# An antibody Fv against Drosophila GH14131

The starting design is an antibody Fv whose heavy and light chains sit together across one face of the Drosophila protein GH14131. The structures and binding outcomes described here all come from prediction, not experiment.

Target: MFSLKLLFILGLAMTAVDSLRIRGRPKELSGDELQKAEDTLNISLAKLAEGDGPNYQLIQIISASYQLVAGSKYVYVAELADESNSKVCNVEILSRPWLEDGTRVTFDCPDGKIEKQHSS

Starting design: VH: QVQLVESGGGSVQPGRSLRLSCEASGFTINSGYMHWVRQPPGKGLEWVSSIDGFTGRIAYADSVKGRFTISRDNARNSLYLQMNSLRLEDTAFYYCAKEELTIGDKIEFNEYWGQGTLVTVSS VL: QSVLTQPPSASGTPGQRVTISCSGSSSNSGGSLIYWYQQLPGTAPKLLIYRNNQRLSGVPDRFSGSRSGTSASLAISGLRSEDEADYYCAALDLGPIPTFVFGTGTKVTVL

Here is the predicted structure of the unmutated complex.
């Protein structure tokens, strides 16, 4: 059902995105940095639920990484609740707070891929 | 082999403290929810506290908030419950439990429980 | 914090279907996930159903969970003498800080 190759591509192997000279390498998160990543995810989930959707709630984060790009890029493997069930998704948040609606959220889940934006 | 073993129970007077331990073997405690659950003798189950093994986020039941502290030590693969200002109503078997969500070819969910340790609070 | 109410007891003869209800006073939000536990006498609880209706590996398919609105149900079909136990529902409440709560428990007797 859920593709292991997709999790591997999004969660483990980010070599193709390292071409930019100024971008940092992806970093697995712990401690205070992980707390900030969790807060970032919860803020985006809440904003999307109050807006255009989807209406997801966080059950747990399985992994999280951060990359300095032109902005802040967070990549998660997370268990999310929808209406009456749960699923494990790859979630990407690209935060560029200097832009209007500068936070892009991508959900890559077994039932499909969703991309949304919201303001800081 | 997967196992959770609670220890540190005993008899104490009201107002005193105890520290419970839960040692895990066969898996690590750095992922999944971990719980303390209590059961007064002859009564039902009551959730006490949880910690998210990955993020460290903590929650407490209202009945223990401010008196009990959940913590863990990843190096010792152990979960703890510090119980301060103990009351008669804290008398119970205390269980630790651990959720395990494994991502492999399939996503599998398991939950492991210890055998429990008895805490008796009496004058 | 919510209270999950269950009938105190249920009974059946071998082969029958027994259903245990679980209802909460504040679970209308849809922001909770239901679990079902079996507790045999003198043992720790054992999880049967998680995330409303997902059966753990190794749990017989005659155990099934369902949820509709504020109500959840555990069904035991093909009742066997070894099913005599206490059964608890529980909810993971997905608020800003997720919390957990157990139901009041149901003693199932096999006649």
């Amino acid at each position: 059902m859920f593709s292991l190759k997709l999790l591997f591509i999004l969660g483990l192997a980010m070599t193709a995105v390292d071409s930019l000279r100024i971008r940092g390498r992806p970093k697995e998160l712990s401690g205070d940095e992980l707390q900030k990543a969790e807060d970032t995810l919860n803020i985006s989930l809440a904003k999307l639920a109050e807006g255009d959707g989807p209406n997801y709630q966080l059950i747990q984060i399985i992994s999280a990484s951060y990359q300095l790009v032109a902005g802040s890029k967070y990549v998660y493997v997370a268990e999310l609740a929808d209406e009456s069930n749960s699923k494990v998704c790859n979630v990407e948040i690209l935060s560029r707070p200097w832009l209007e609606d500068g936070t892009r959220v991508t959900f890559d889940c077994p039932d499909g891929k969703i991309e949304k934006q919201h303001s800081s | 082999q997967v196992q959770l073993v609670e220890s540190g129970g005993g008899s104490v007077q009201p107002g005193r403290s105890l520290r419970l331990s839960c040692e895990a073997s066969g898996f690590t405690i750095n992922s999944g929810y971990m719980h303390w659950v209590r059961q007064p003798p002859g009564k039902g189950l009551e959730w006490v506290s949880s910690i998210d093994g990955f993020t460290g986020r903590i929650a407490y039941a209202d009945s223990v908030k401010g008196r009990f502290t959940i913590s863990r030590d990843n190096a010792r693969n152990s979960l703890y419950l510090q119980m301060n200002s103990l009351r008669l109503e804290d008398t119970a078997f205390y269980y630790c439990a651990k959720e395990e969500l494994t991502i492999g070819d399939k996503i599998e969910f398991n939950e492991y429980w210890g055998q429990g340790t008895l805490v008796t609070v009496s004058s | 914090q919510s209270v999950l109410t269950q009938p105190p007891s249920a009974s059946g003869t071998p082969g029958q279907r027994v259903t245990i209800s679980c209802s909460g006073s504040s679970s209308n939000s849809g922001g909770s996930l239901i679990y079902w536990y079996q507790q045999l006498p003198g043992t720790a609880p054992k999880l049967l159903i998680y995330r409303n209706n997902q059966r753990l590996s190794g749990v017989p398919d005659r155990f099934s969970g369902s949820r509709s609105g504020t109500s959840a149900s555990l069904a035991i079909s093909g009742l066997r003498s070894e099913d005599e136990a206490d059964y608890y529902c529980a909810a993971l409440d997905l608020g800003p800080i997720p919390t957990f709560v157990f139901g009041t428990g149901t003693k199932v007797t096999v006649l």

Antibody residues carry the prefix H: or L:, target residues carry none, and numbering is sequential along each chain.

The site centres on a target strand running from Gln57 to Ile62. H:Tyr33 and L:Leu94 hydrogen-bond to this strand, while hydrophobic side chains cover Ile59, Ile61 and Ile62. On one side, CDR-H2 meets a helix bearing Leu34, Glu38 and Asp39. Elsewhere, CDR-H3 reaches Val88 and L:Arg51 pairs with Glu79. Each mutant is compared with the parent sequence, the best design up to that point.

## 1. H:Arg57Gln/L:Asn53Gln

H:Arg57 forms salt bridges with Glu38 and Asp39 on the helix, while L:Asn53 only grazes Asn85. When both become glutamine, predicted binding is greatly weakened.

No reliable pose emerges. Removing the positive charge opposite two carboxylates is the likelier cause, although the swaps are not separated.

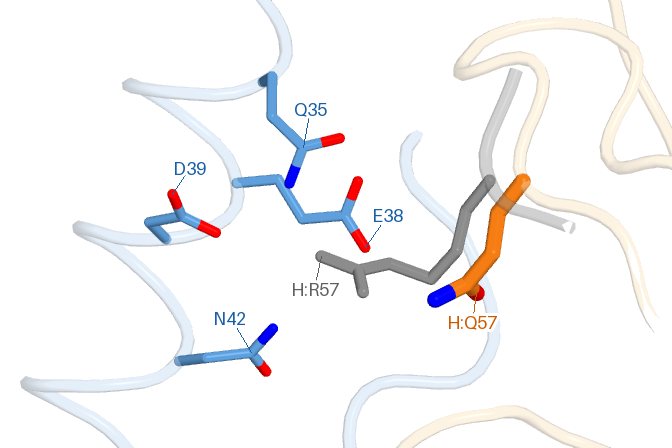
H:Arg57Gln near Gln35, Glu38 and Asp39, with the old side chain gray, the new one orange and target residues blue. The close-ups each come from a single predicted structure, whose polar contacts are dashed; the text goes by what most predictions agree on, which may be fewer bonds.

## 2. L:Asn52Asp

L:Asn52, in CDR-L2, lies at the fringe of the site, brushing the loop residues Ser84 and Asn85. All told, this mutant is predicted to bind far more weakly.

The model cannot place it with confidence, and such faint contacts do not explain why. The added negative charge may be unwelcome near a loop that also carries Asp82 and Glu83.

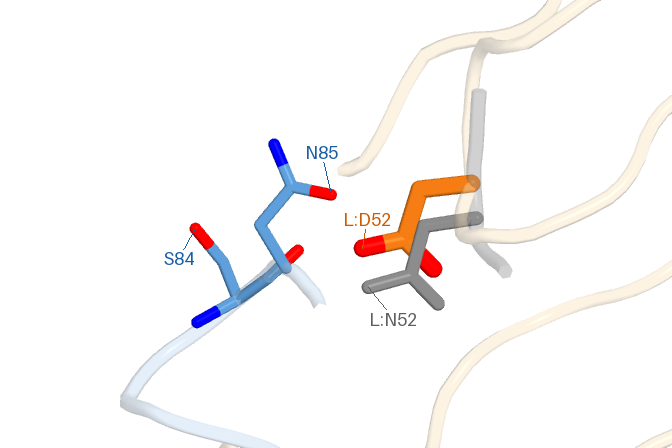
L:Asn52Asp, overlaid on the parent pose, beside Ser84 and Asn85.

## 3. H:Ile107Thr/L:Leu33Val

H:Ile107 rests against Val88, and L:Leu33 against Ile59. Relative to the parent sequence, the mutant is expected to bind much worse.

Its pose is uncertain. Both swaps shorten a side chain that covers a hydrophobic strand residue, and threonine adds polarity, so either could loosen the fit.

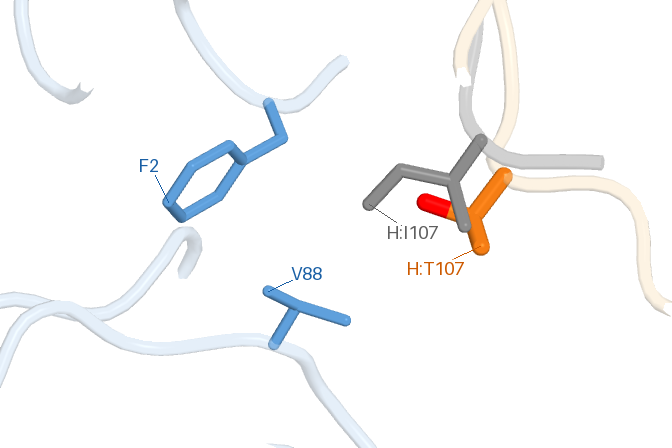
H:Ile107Thr, overlaid on the parent pose, with Phe2 and Val88.

## 4. H:Phe54Leu/H:Leu101Val

H:Phe54 spreads over Leu34, Ile61, Ile62 and Ser63, while H:Leu101 meets Ile62. Given these two swaps, the model expects diminished binding.

H:Leu54 keeps all but the Ser63 contact, and H:Val101 still touches Ile62. So little changes that the contacts neither explain the decline nor assign it to one swap.

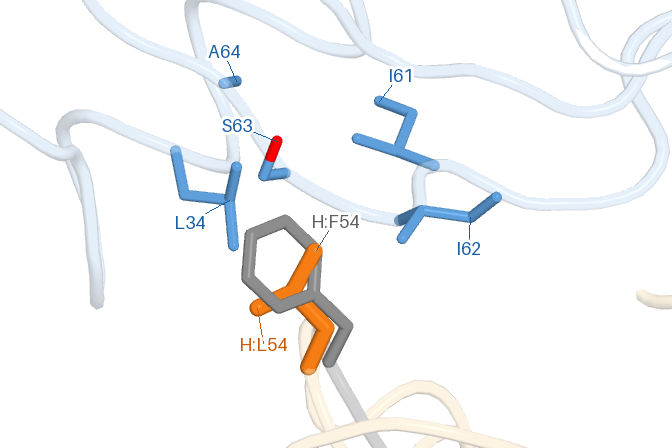
H:Phe54Leu among Leu34, Ile61, Ile62 and Ser63.

## 5. H:Leu101Phe/L:Leu33Thr

These two leucines cover the central strand, H:Leu101 at Ile62 and L:Leu33 at Ile59. The predicted effect of replacing them is a sharp reduction in binding.

No convincing complex results. The phenyl ring may crowd its site, or the small, polar threonine may leave Ile59 poorly covered.

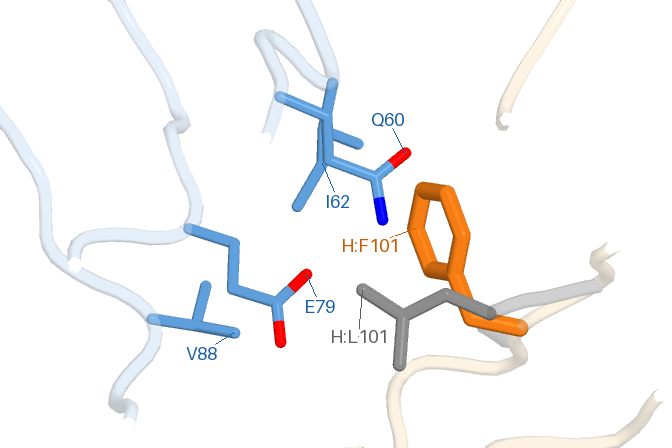
H:Leu101Phe, overlaid on the parent pose, with Gln60, Ile62, Glu79 and Val88.

## 6. H:Ile107Met/L:Pro98Arg

H:Ile107 contacts Val88, whereas L:Pro98, in CDR-L3, makes no lasting contact with the target. Against the parent sequence, computed binding is stronger, and both swaps are carried forward.

H:Met107 preserves the Val88 contact, and L:Arg98 hydrogen-bonds to the backbone of Leu58 and Ile59. CDR-H2 also shifts: H:Thr55 and H:Arg57 gain hydrogen bonds to Gln35 while giving up packing against Leu34 and Glu38, respectively. Arginine's reach and hydrogen-bond donors suit an exposed strand backbone and plausibly contribute, but methionine may share the credit.

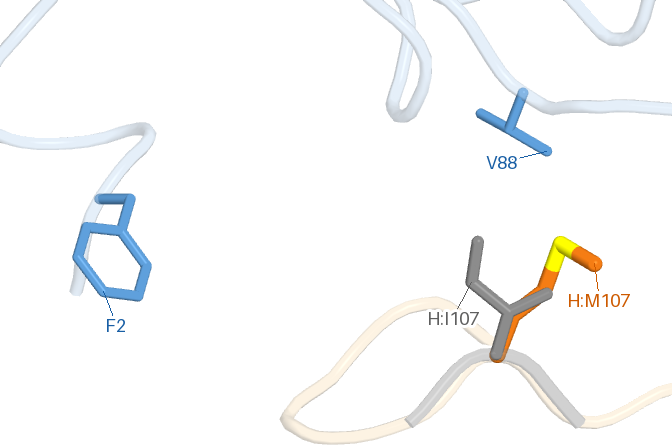
H:Ile107Met with Phe2 and Val88.

## 7. L:Leu94Trp/L:Arg98Val

L:Leu94 lies against Gln57 and Ile59, beside the backbone bonds made by L:Arg98. When these swaps enter the parent sequence, predicted binding falls steeply.

The mutant has no dependable pose. Valine cannot make arginine's side-chain hydrogen bonds, and tryptophan may be too bulky for the leucine's place.

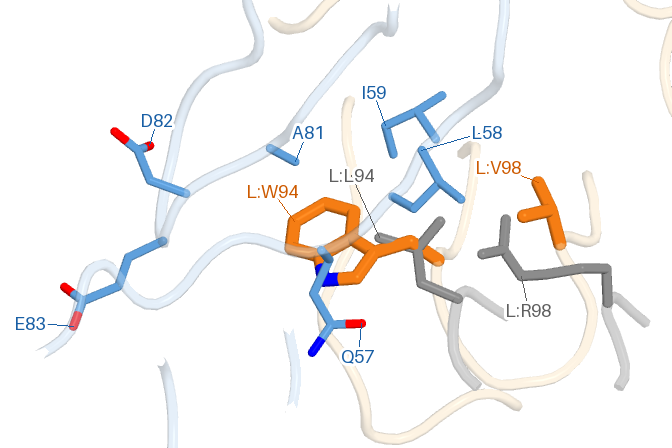
L:Leu94Trp and L:Arg98Val near Gln57, Leu58 and Ile59.

## 8. H:Tyr33Phe/L:Leu94Met

H:Tyr33 hydrogen-bonds to the Ile59 backbone, and L:Leu94 sits on Gln57 and Ile59. Overall, the mutant is expected to bind much more weakly.

L:Met94 retains both contacts, but H:Phe33 merely skims Ile59 and Gln60. This points to the missing tyrosine hydroxyl as the main cost, though methionine is not cleared.

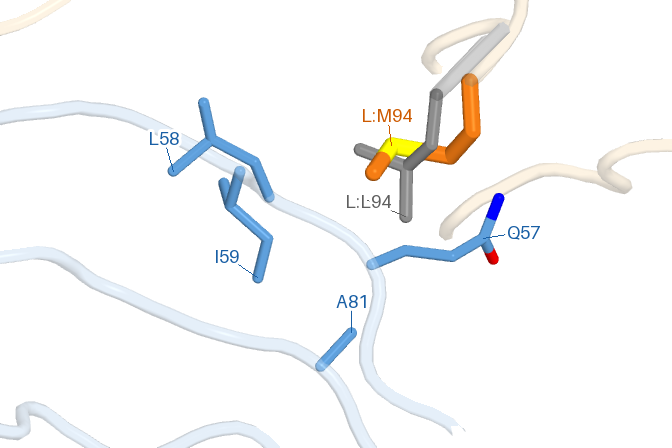
L:Leu94Met with Gln57, Leu58, Ile59 and Ala81.

## 9. H:Tyr33Trp/L:Arg98Glu

Both original residues bond to the strand backbone, H:Tyr33 at Ile59 and L:Arg98 at Leu58 and Ile59. Compared with the parent sequence, this mutant is predicted to bind far worse.

The model settles on no clear pose. Tryptophan holds its hydrogen-bond donor in a different place from tyrosine, and glutamate cannot donate to backbone carbonyls, so both anchors may be lost.

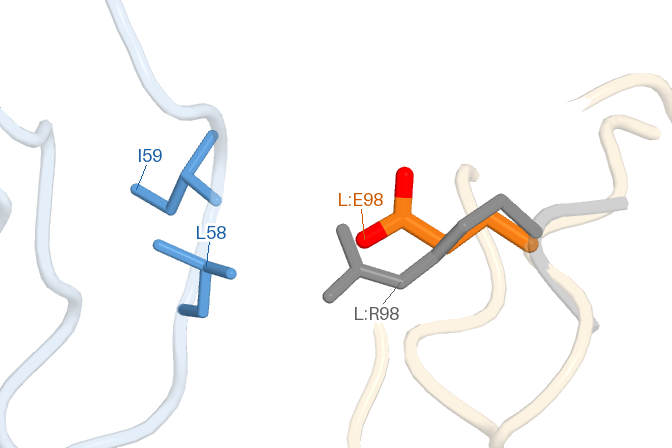
L:Arg98Glu, overlaid on the parent pose, facing Leu58 and Ile59.

## 10. H:Glu99Tyr/L:Leu33His

H:Glu99 has only a glancing contact with Gln60, while L:Leu33 covers Ile59. With tyrosine and histidine in their places, the model expects greatly diminished binding.

The docking is again uncertain. A polar imidazole may suit Ile59 poorly, or tyrosine may disturb the base of CDR-H3. Every replacement of L:Leu33 comes with a second swap, so its importance remains an inference.

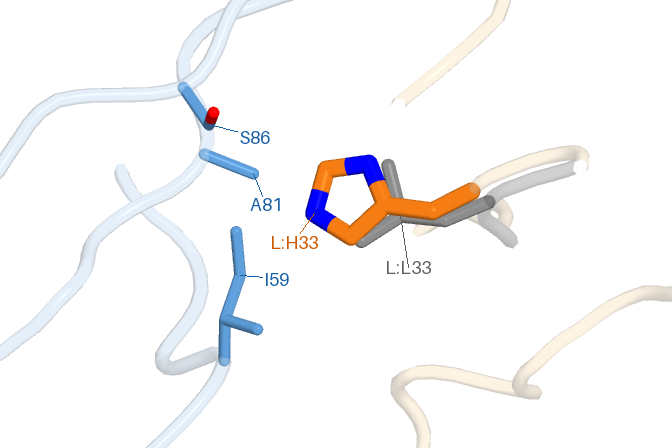
L:Leu33His, overlaid on the parent pose, with Ile59, Ala81 and Ser86.

## 11. H:Arg57Thr

H:Arg57 now packs against and hydrogen-bonds to Gln35, besides pairing with Glu38 and Asp39. The prediction for threonine is reduced binding.

H:Thr57 scarcely reaches Glu38, and H:Thr55 loses its bond to Gln35. An unfavourable approach between H:Asp52 and Glu38 also disappears, apparently without compensating. This single swap suggests that the acidic helix favours a long, positive side chain, consistent with mutant 1.

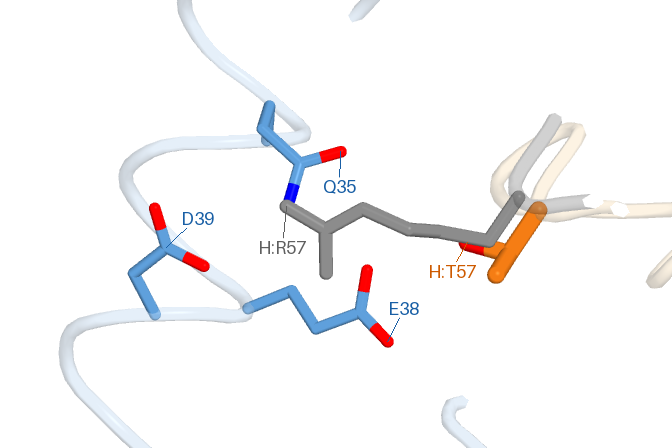
H:Arg57Thr opposite Gln35, Glu38 and Asp39.

## 12. H:Gly32Arg/H:Phe54Val

H:Gly32 lightly touches Gln60, and H:Phe54 spans Leu34 and the stretch from Ile61 to Ala64. Set against the parent sequence, predicted binding is far weaker.

No trustworthy pose is found. Arginine adds bulk and charge where there was no side chain, while valine removes a broad ring; this mutant alone cannot distinguish their effects.

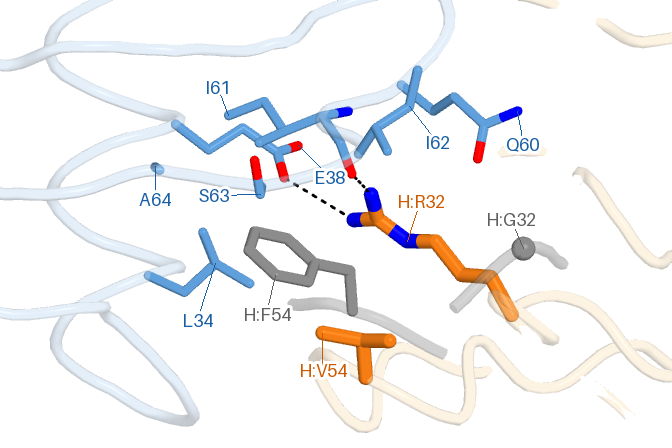
H:Gly32Arg and H:Phe54Val with Leu34, Gln60, Ile61 and Ile62.

## 13. H:Phe54Val

Here the same phenylalanine, lying across Leu34 and Ile61 to Ala64, is replaced on its own. When valine is introduced, predicted binding improves, and the mutant becomes the parent sequence.

H:Val54 touches only Ile61, while H:Thr55 regains Leu34 and leaves Glu38. A compact side chain may let CDR-H2 settle better, so broader contact is not necessarily more favourable. The result also implicates H:Gly32Arg in mutant 12 and shows that losing the ring need not explain mutant 4.

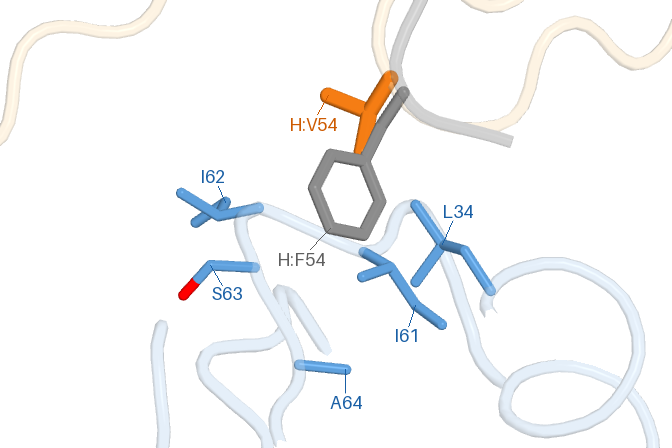
H:Phe54Val with Leu34, Ile61, Ile62 and Ser63.

## 14. H:Leu101Ser/L:Gly30Leu

In the current parent, H:Leu101 loosely borders Gln60, Ile62, Glu79 and Val88, and L:Gly30 just brushes Gln57. Taken together, the swaps are predicted to weaken binding greatly.

The pose is unresolved, and these light contacts offer little explanation. Serine may leave a gap beside hydrophobic residues, or CDR-L1 may need glycine's flexibility.

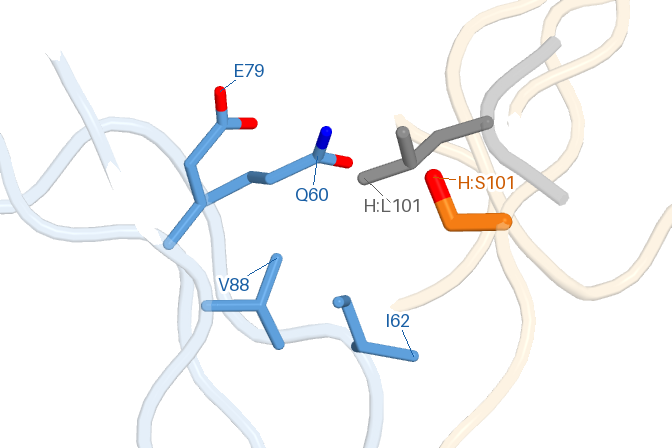
H:Leu101Ser among Gln60, Ile62, Glu79 and Val88.

## 15. L:Gly31Arg/L:Gln54Asn

Both positions are peripheral: L:Gly31 grazes Gln57, and L:Gln54 grazes Asn85. Relative to the parent sequence, the mutant is predicted to bind better, and both swaps are kept.

L:Arg31 lies along Gln57 and hydrogen-bonds to Asn55 and the Ala81 backbone. L:Asn54 hydrogen-bonds to Asn85. Each turns a marginal contact into a defined polar one, so either or both may account for the gain.

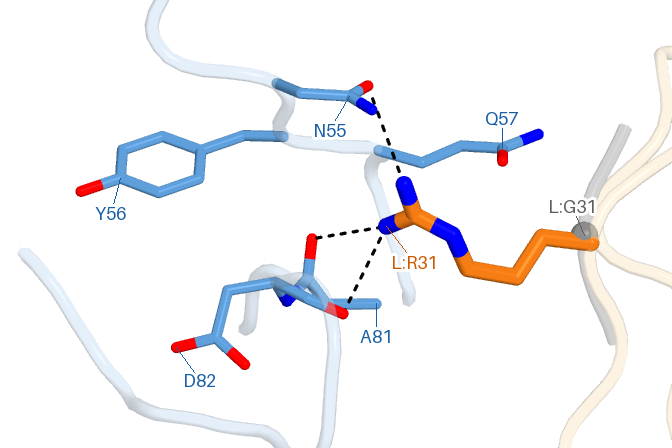
L:Gly31Arg with Asn55, Gln57 and Ala81.

## The resulting design

Mutant 15 is the best overall, carrying H:Phe54Val/H:Ile107Met/L:Gly31Arg/L:Gln54Asn/L:Pro98Arg. It has a confidently modelled interface and is predicted to bind far better than the starting design.

Final design: VH: QVQLVESGGGSVQPGRSLRLSCEASGFTINSGYMHWVRQPPGKGLEWVSSIDGVTGRIAYADSVKGRFTISRDNARNSLYLQMNSLRLEDTAFYYCAKEELTIGDKMEFNEYWGQGTLVTVSS VL: QSVLTQPPSASGTPGQRVTISCSGSSSNSGRSLIYWYQQLPGTAPKLLIYRNNNRLSGVPDRFSGSRSGTSASLAISGLRSEDEADYYCAALDLGPIRTFVFGTGTKVTVL

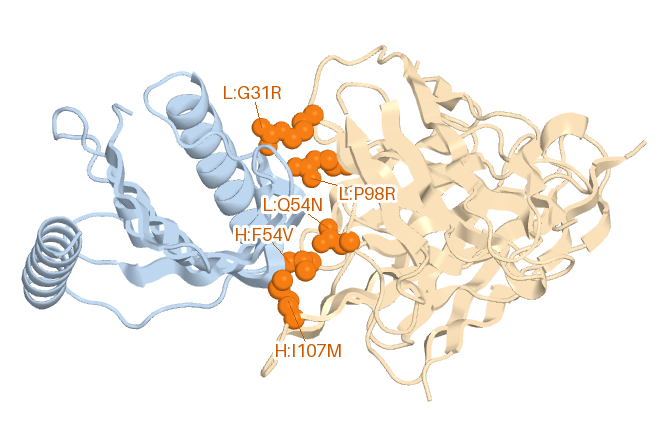
The whole final complex, with the target pale blue, the antibody pale orange and side chains that differ from the start as orange spheres.

## What GH14131 wants from a binder

The predictions favour hydrogen-bond donors aimed at the backbone of Leu58 and Ile59, supplied by H:Tyr33 and L:Arg98. Around these they favour aliphatic cover: L:Leu33 and L:Leu94 on Ile59, a compact H:Val54 on Ile61, H:Leu101 and H:Ile103 on Ile62, and H:Met107 on Val88.

At the margins, the favoured partners are positive or polar. H:Arg57 meets Glu38 and Asp39, L:Arg51 meets Glu79, L:Arg31 reaches Asn55 and Ala81, and L:Asn54 bonds to Asn85.

The clearest predicted penalties come from replacing H:Arg57 with a short, neutral residue, placing aspartate at L:52 and, by comparison of mutants, placing arginine at H:32. Paired swaps also caution, less directly, against removing the backbone-binding donors or putting polar or bulky aromatic side chains in place of the leucines on the strand.